# A nanobody against MazF, side chain by side chain

A tyrosine on one strand of MazF, an mRNA interferase from Alicyclobacillus, lies within reach of two loops of the nanobody studied here. The structures and binding outcomes that follow are all computed, so they may be mistaken.

Target sequence: MKMKHKIVLLPFPFDDLQSHKVRPALCLTEPISAHDHVVVAFISSQVPLHPLPTDIVLHAATDTFTLTGLKVSSVIRLHRMVSITTKIIRYELGHISDETRDLVASKLIQLFDIQHHLQ

Starting nanobody: QVQLQESGGGLVQAGGSLRLSCAASGSDISDYHMGWYRQAPGKEREQVAGINIYGATNYADSVKGRFTISRDNDTVYLQMNSLKPEDTAVYYCAAVYYDVDDPGRLTPYWGQGTQVTVSS

Predicted starting complex, target first:
């Protein structure tokens, strides 16, 4: 089962006051372990005026935006990570483009300071 | 209120093809994400194929290259080629409305399902 690079809709536990409440998230990994856990980063429709260095803005005017299934410009907030079981995924909305996949990889390296430990 | 009716299921030999149709009525579905799901006995319902409001498609890995989803106004199709016994399931059409807010809201509508049986 491939999940990496997909945009999915998840119930958000902090704000789930009704059974239909969801937030979009980007799958950062394939399913892991016998429990099919996937690490995700939340996506917000509230694009900040000054995005963080590790934010990735998905602009609605971009040609590949239609792959995402999102309706409005949004931001992938890579620091907002959670591990979830695939069983709670409500819907697969779309996926990110190859260009965005490369950018995600670069921003993850930055987020975790991985280059600090490379020789 | 969206009403969905599937058709085109049946019994087919392995390697064969079937084309499922999903007729939508009751509301304009142009703003709905459409999809096909399946449920085999003893298994969870899984998404097989989706087509978003822009016409972009996605597929489960188990069917990629064999199944094709398409839509035409109020009808959604699933062309199933190179069918395997593992594809045996009840197939459901779904219309999913995603209302963007913070948090958003997801409202699904389901058809009654159509049986697909693939024999060896």
């Amino acid at each position: 089962m491939k999940m990496k690079h997909k945009i999915v809709l998840l119930p958000f536990p902090f704000d789930d006051l009704q059974s239909h409440k969801v937030r979009p998230a980007l799958c950062l990994t394939e399913p892991i372990s016998a429990h099919d856990h996937v690490v995700v980063a939340f996506i917000s429709s509230q694009v900040p005026l000054h995005p963080l260095p590790t934010d990735i803005v998905l602009h609605a005017a971009t040609d590949t935006f239609t792959l995402t299934g999102l309706k409005v410009s949004s931001v992938i907030r890579l620091h907002r990570m959670v591990s979830i079981t695939t069983k709670i995924i409500r819907y697969e909305l779309g996926h990110i483009s190859d260009e965005t996949r490369d950018l995600v990889a670069s921003k993850l390296i930055q987020l975790f300071d991985i280059q600090h430990h490379l020789q | 209120q969206v009403q969905l009716q599937e058709s085109g299921g049946g019994l087919v030999q392995a390697g064969g093809s079937l084309r499922l149709s999903c007729a939508a009525s009751g509301s304009d579905i142009s703003d709905y994400h459409m999809g096909w799901y399946r449920q085999a006995p003893g298994k969870e319902r899984e998404q097989v194929a989706g087509i978003n409001i822009y016409g972009a498609t996605n597929y489960a890995d188990s069917v990629k290259g064999r199944f094709t989803i398409s839509r035409d106004n109020d009808t959604v199709y699933l062309q199933m080629n190179s069918l395997k016994p593992e594809d045996t399931a009840v197939y459901y059409c779904a219309a999913v409305y995603y209302d963007v807010d913070d948090p958003g809201r997801l409202t699904p509508y389901w058809g009654q399902g159509t049986q697909v049986t693939v024999s060896s």

That tyrosine is MazF Tyr91, touched by the nanobody's His33 in CDR1 and Val96 and Leu106 in CDR3. Numbering is sequential along each chain, with no antibody scheme. Every candidate is made from the running best and compared with it.

## CDR3 and CDR1

What does p.Asp102Glu/p.Pro108Phe do to the starting nanobody?

Result: It is predicted to boost binding greatly and becomes the running best. In CDR3, Asp102 forms a salt bridge with MazF Arg23 and a hydrogen bond with Gln46. The longer glutamate instead hydrogen-bonds to MazF Ser44 and Ser45 while resting against Gln46. Phe108 reaches MazF Tyr91, where proline has no lasting contact. Either change could supply the gain.

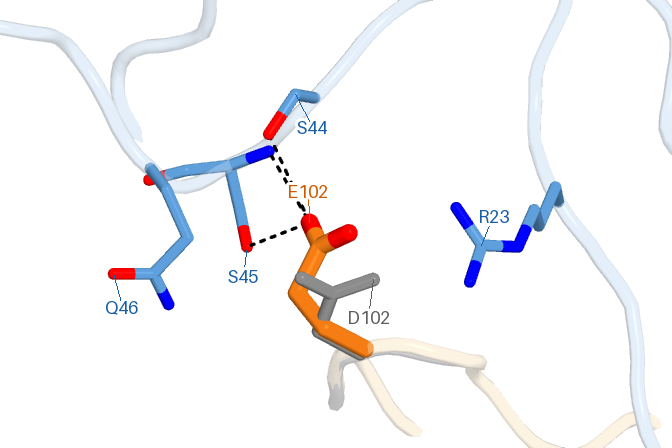
The p.Asp102Glu change beside MazF Arg23, Ser44, Ser45 and Gln46, with the old side chain gray, the new one orange and target residues blue. Dashes in these pictures mark polar contacts in a single prediction; some don't hold up in repeat predictions, and the text doesn't count them.

How does p.Asp31Gln, in CDR1, compare?

Result: Predicted binding is about the same, so Asp31 stays. Both side chains only graze MazF Lys71, which probably explains why removing the charge matters little.

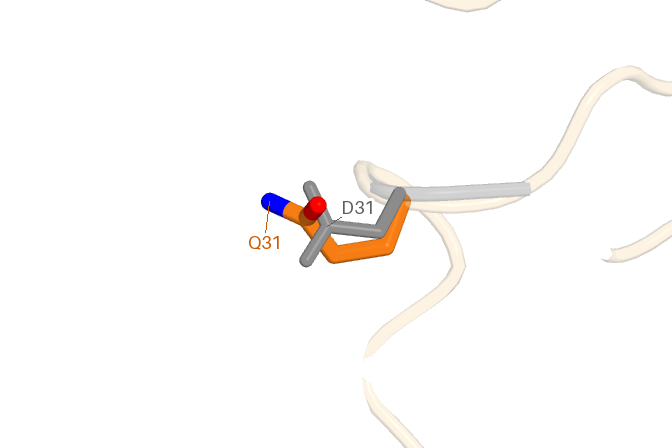
The p.Asp31Gln change, with no target residue near enough to draw.

What follows from p.Tyr98Asp/p.Leu106Val in CDR3?

Result: Predicted binding hardly moves, and the running best stands. Asp98 keeps the backbone hydrogen bond to MazF Lys71 but gives up tyrosine's packing on Leu9, Val22 and Leu93. Val106 retains MazF Val22 while losing Leu9, Arg90 and the bonds to His20. New hydrogen bonds from the nanobody's Asp31, Met34 and Tyr37 may compensate.

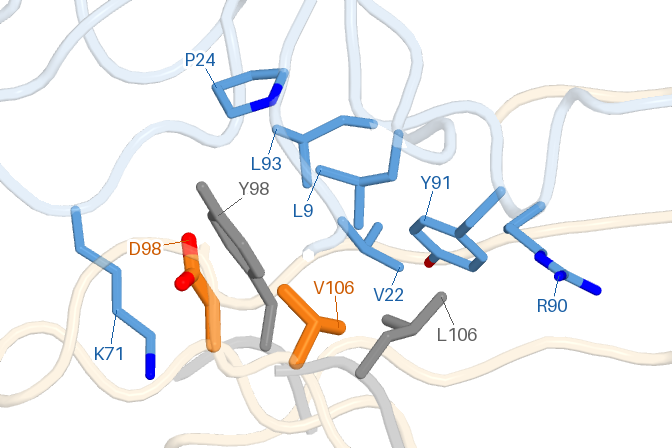
The p.Tyr98Asp/p.Leu106Val changes near MazF Leu9, Val22, Lys71, Arg90 and Leu93.

And p.Val96Ile/p.Pro103Ala, in the same loop?

Result: This candidate is a poorer predicted binder and is set aside. Ile96 meets MazF Tyr91 just as valine does. Pro103 lies against MazF Phe12 and Lys21, whereas alanine only brushes Lys21 and Val22. The nanobody's Glu102 also loses MazF Ser45. Removing proline may loosen the loop, though the two changes are not separated.

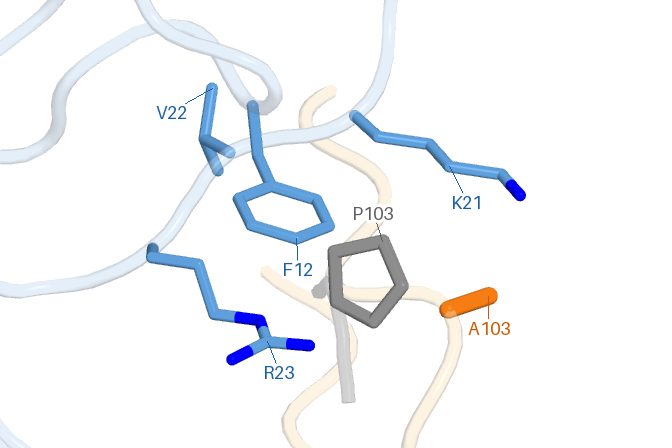
The p.Pro103Ala change beside MazF Phe12, Lys21, Val22 and Arg23.

## The CDR2 tip and the middle of CDR3

What is the effect of p.Tyr54His/p.Phe108Pro?

Result: Predicted binding is essentially unchanged, and neither change is kept. In CDR2, His54 preserves tyrosine's packing on MazF Thr66 and Gly69 and its hydrogen bond to the Leu70 backbone, and adds Phe65. Pro108 gives up MazF Tyr91. Unless histidine offsets that loss, Glu102 probably supplies most of the first candidate's gain.

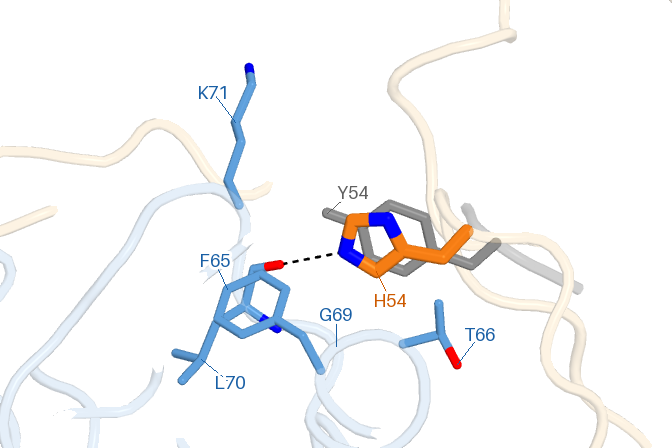
The p.Tyr54His change near MazF Phe65, Thr66, Gly69 and Leu70.

How does p.Tyr54Asn/p.Pro103Leu fare?

Result: It is predicted to diminish binding sharply and is dropped. Asn54 still bonds to the MazF Leu70 backbone and touches Thr66, but lacks a ring and loses Gly69. Leu103 leaves MazF Phe12 and scarcely reaches Lys21, and the nanobody's Glu102 again parts from MazF Ser45. Both changes may contribute.

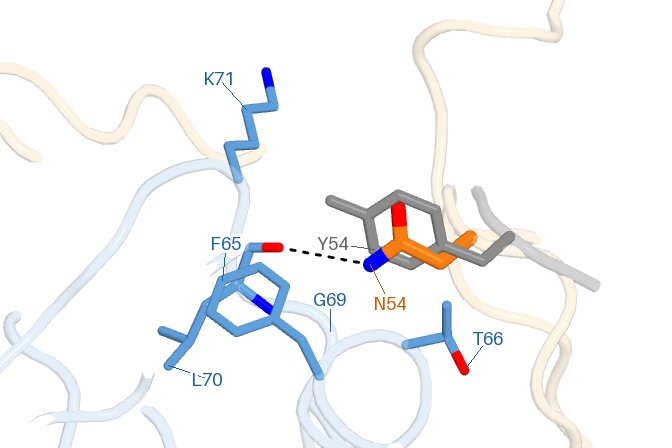
The p.Tyr54Asn change near MazF Thr66, Gly69 and Leu70.

What happens with p.Gly104Trp/p.Arg105Ile?

Result: The pair makes a poorer predicted binder and is not kept. Trp104 retains glycine's backbone hydrogen bond with MazF Val22 and adds packing on Leu9, Val22 and Pro24. Position 105 switches from MazF His20 to Lys21. Meanwhile the nanobody's Tyr98 loses MazF Leu9 and Val22, suggesting that tryptophan displaces a neighbour from that nonpolar patch.

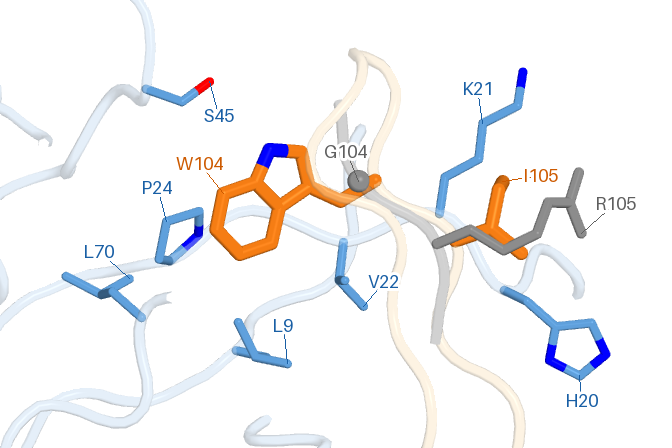
The p.Gly104Trp/p.Arg105Ile changes near MazF Leu9, His20, Lys21, Val22 and Pro24.

What does p.Pro103Ile do alone?

Result: It is a much poorer predicted binder, so proline stays. Isoleucine still contacts MazF Phe12 and Lys21, yet the nanobody's Glu102 loses its hydrogen bonds to MazF Ser45. Nonpolar contact is evidently not enough. Proline's ring restricts the backbone and may hold the loop in a suitable shape.

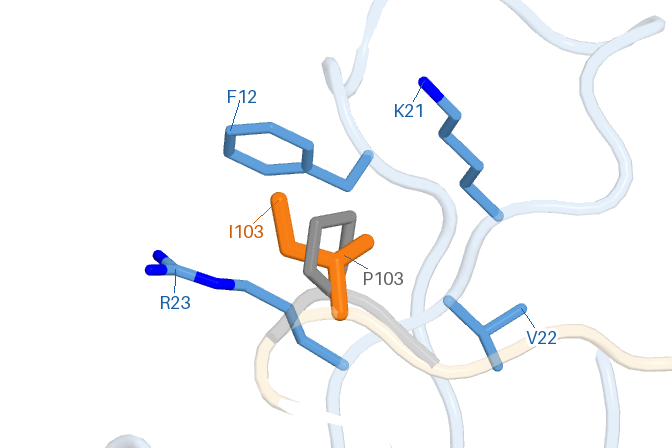
The p.Pro103Ile change beside MazF Phe12 and Lys21.

## The MazF strands around Tyr91 and Val22

How does p.His33Asn/p.Asn58Gln compare?

Result: It is predicted to boost binding and becomes the running best. In CDR1, His33 touches MazF Gly69, Tyr91 and Leu93, while the smaller asparagine keeps only Tyr91. In CDR2, Asn58 hardly reaches MazF Glu92, but glutamine lies against it and hydrogen-bonds to its backbone. That extra reach is a plausible, though unisolated, source of the gain.

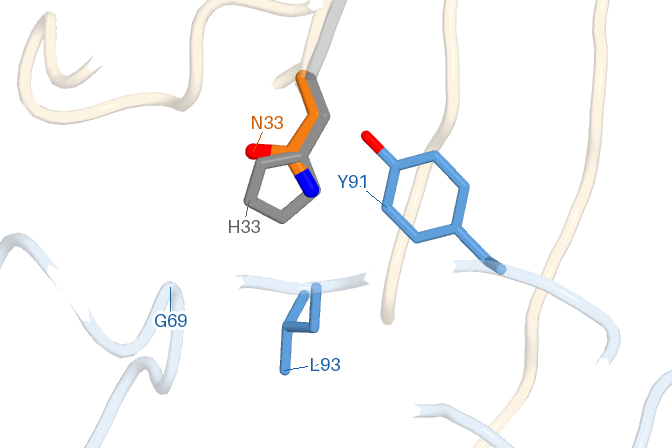
The p.His33Asn change near MazF Gly69, Tyr91 and Leu93.

What comes of p.Pro103Lys/p.Arg105Phe?

Result: Predicted binding diminishes, and the running best stands. Phe105 adds MazF Lys21 to arginine's contact with His20. Lys103, however, loses MazF Phe12 and only skims the like-charged Lys21. The nanobody's Glu102 lets go of MazF Ser45 and Gln46, again consistent with proline supporting this loop.

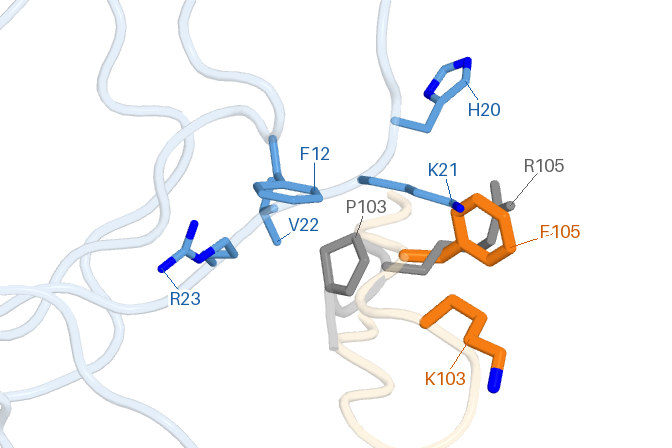
The p.Pro103Lys/p.Arg105Phe changes near MazF Phe12, His20 and Lys21.

What about p.Gln58Lys/p.Glu102Gln?

Result: This is a far poorer predicted binder and is discarded. The changes replace the amide that bonds to the MazF Glu92 backbone and neutralize the carboxylate facing Ser44 and Ser45. No reliable binding pose emerges, so contacts cannot show which change is responsible.

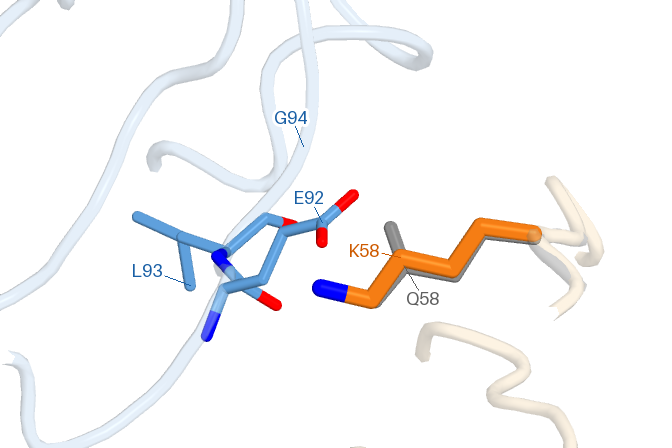
The p.Gln58Lys change near MazF Glu92, Leu93 and Gly94, with the variant laid onto the earlier design's pose.

How does p.Asn52Gln/p.Gly104Phe turn out?

Result: It is predicted to diminish binding greatly and goes no further. Asn52 hydrogen-bonds to the MazF Thr66 backbone, whereas glutamine bonds to the Leu93 backbone. In the same CDR2 loop, Ile53 loses MazF Lys71 and Tyr54 loses MazF Gly69. Phe104 keeps the backbone bond with MazF Val22 and adds packing on Val22, Arg23 and Pro24. A shifted CDR2, a crowded CDR3 or both could be responsible.

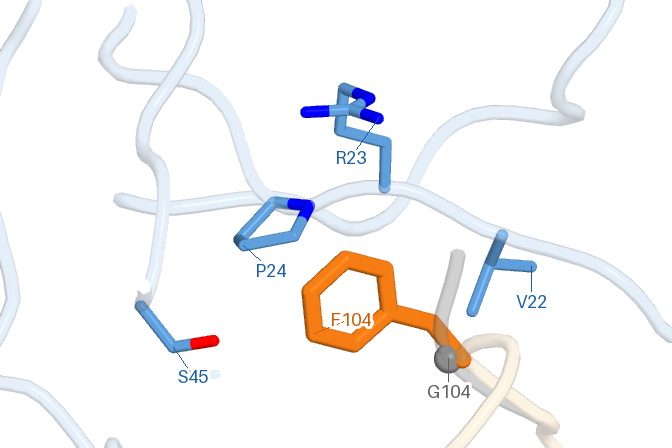
The p.Gly104Phe change beside MazF Val22, Arg23 and Pro24.

What is the outcome of p.Asn33Leu/p.Leu106Tyr?

Result: A much poorer predicted binder results, and both changes are dropped. Leu33 adds MazF Leu93 to the Tyr91 contact. Tyr106 still meets MazF Leu9 and Val22, but loses Arg90 and leucine's backbone bonds to His20. The nanobody's Gln58 also loses its bond to MazF Glu92. The larger side chains may force a less favorable fit.

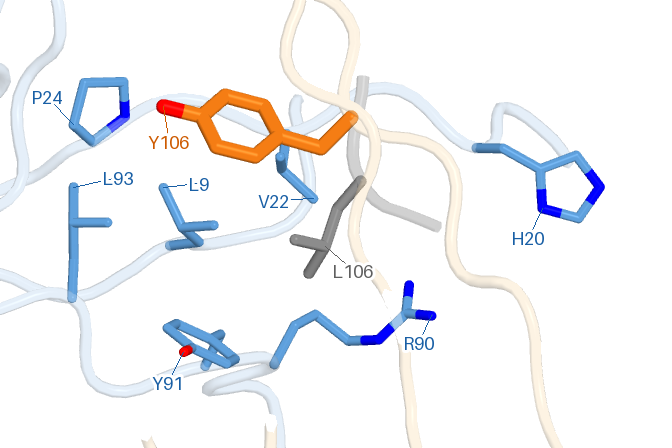
The p.Leu106Tyr change near MazF Leu9, His20, Val22 and Arg90.

## The MazF surfaces around Lys21 and Lys71

What does p.Pro103Arg do alone?

Result: It is predicted to diminish binding, so proline remains. Arginine keeps contact with MazF Lys21 but not Phe12. Hydrogen bonds from the nanobody's Glu102 to MazF Ser45, and from its Leu106 to MazF His20, disappear. Losses on both sides fit a role for proline in shaping the loop.

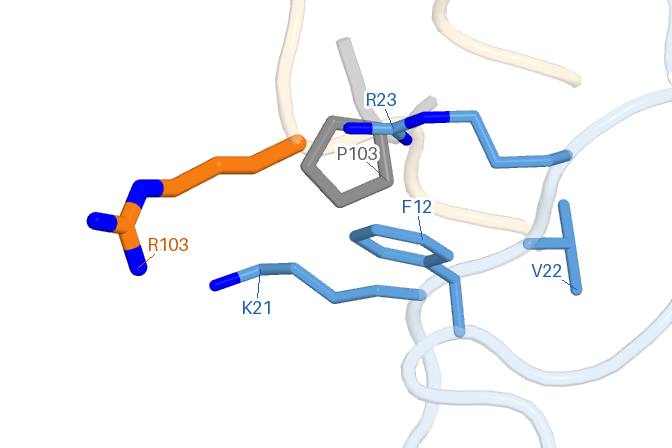
The p.Pro103Arg change beside MazF Phe12 and Lys21.

Where does p.Gln58Asn/p.Arg105Asp lead?

Result: The candidate is a poorer predicted binder and is set aside. Asp105 trades arginine's contact with MazF His20 for a salt bridge with Lys21, while the shorter Asn58 loses the bond to the MazF Glu92 backbone. This supports a role for glutamine's length, although aspartate could carry its own cost.

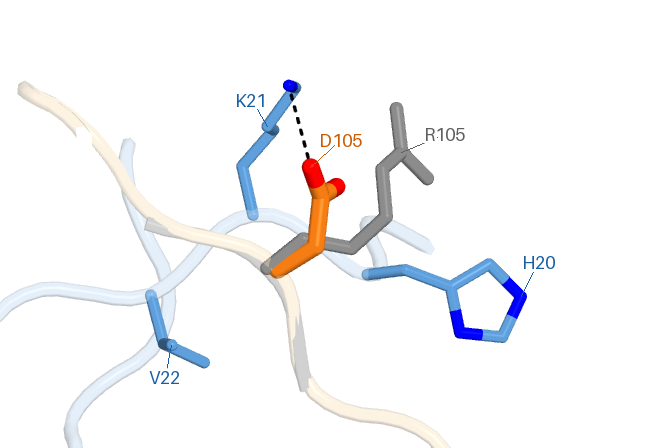
The p.Arg105Asp change near MazF His20, Lys21 and Val22.

How does p.Asn52Glu/p.Pro103Val perform?

Result: Predicted binding diminishes steeply, and the running best stands. With no dependable pose, the new contacts are unknown. Glutamate would normally be unable to donate a hydrogen bond to the MazF Thr66 backbone as Asn52 can, and valine lacks proline's ring. Either could matter.

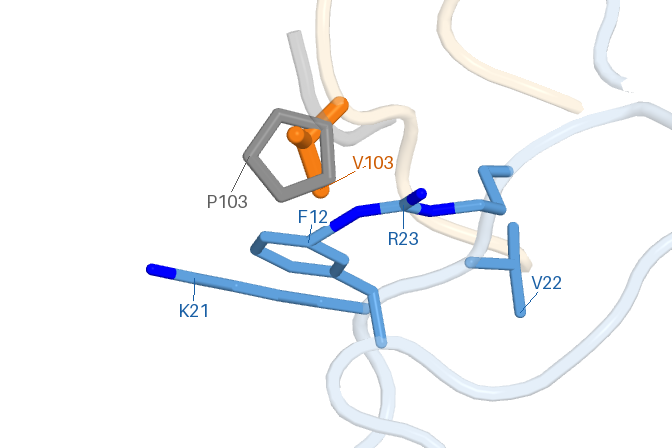
The p.Pro103Val change near MazF Phe12 and Lys21.

What does p.Val100Gln do in CDR3?

Result: It is a better predicted binder and becomes the running best. Valine simply rests against MazF Lys71. Glutamine packs against MazF Leu70 and Val72 and hydrogen-bonds to Ser74 and the backbones of Lys71 and Val72. A longer side chain that both donates and accepts hydrogen bonds appears to suit this loop, even though the nanobody's Leu106 loses a bond to MazF His20.

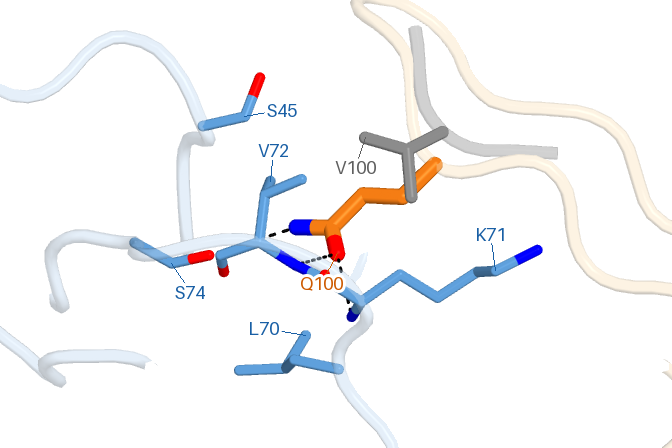
The p.Val100Gln change beside MazF Leu70, Lys71, Val72 and Ser74.

What is the effect of p.Gly104Ala/p.Leu106Lys?

Result: The pair is predicted to diminish binding heavily and is not kept. Gly104 pairs with the MazF Val22 backbone, and Leu106 lies against MazF Leu9, Val22, Arg90 and Tyr91. The candidate has no trustworthy pose. A positive charge on this largely nonpolar patch beside MazF Arg90 is a plausible cause, but alanine may also strain the loop.

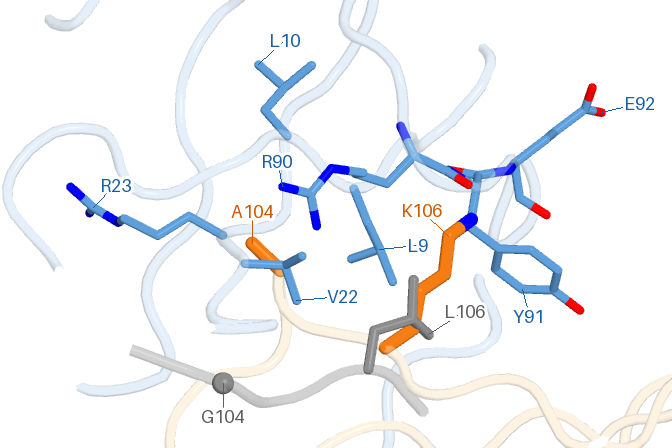
The p.Gly104Ala/p.Leu106Lys changes near MazF Leu9, Val22, Arg90 and Tyr91, with the variant laid onto the earlier design's pose.

## What MazF wants from a binder

The overall best carries p.His33Asn/p.Asn58Gln/p.Val100Gln/p.Asp102Glu/p.Pro108Phe. It is a far better predicted binder than the start, with a confidently modelled interface.

Final nanobody: QVQLQESGGGLVQAGGSLRLSCAASGSDISDYNMGWYRQAPGKEREQVAGINIYGATQYADSVKGRFTISRDNDTVYLQMNSLKPEDTAVYYCAAVYYDQDEPGRLTFYWGQGTQVTVSS

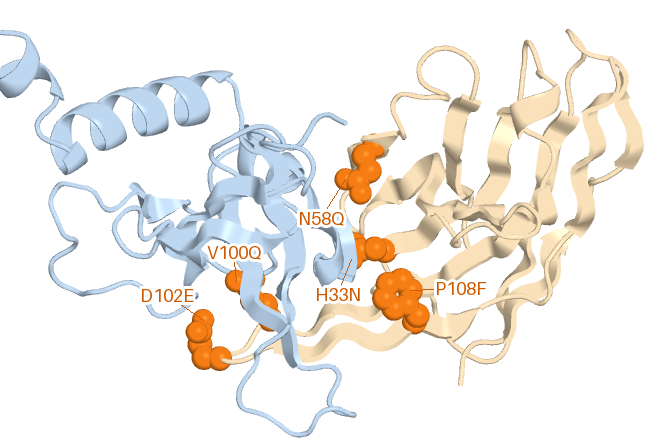
The final complex, with MazF pale blue, the nanobody pale orange and side chains that differ from the start as orange spheres.

The predictions favor polar side chains long enough to reach MazF's backbone and serines: Gln100 for the target's Lys71, Val72 and Ser74, Glu102 for its Ser44 and Ser45, and Gln58 for its Glu92. Of these, only Gln100 is tested alone.

They also favor keeping Pro103 against MazF Phe12 and Lys21, and Gly104 paired with MazF Val22. Leu106 and Tyr98 cover the target's Leu9 and Val22, although one candidate with smaller residues at both positions holds level. In CDR2, the predictions favor Asn52 and a ring at position 54, tyrosine or histidine, facing MazF Thr66. Nanobody positions 31 and 108 appear more forgiving.

The clearest thing to avoid is replacing Pro103. On evidence from paired changes only, the predictions also disfavor a side chain at 104, tyrosine or lysine at 106, and a longer residue at 52. Added packing or a new salt bridge is no guarantee of better predicted binding when other contacts are lost along the way.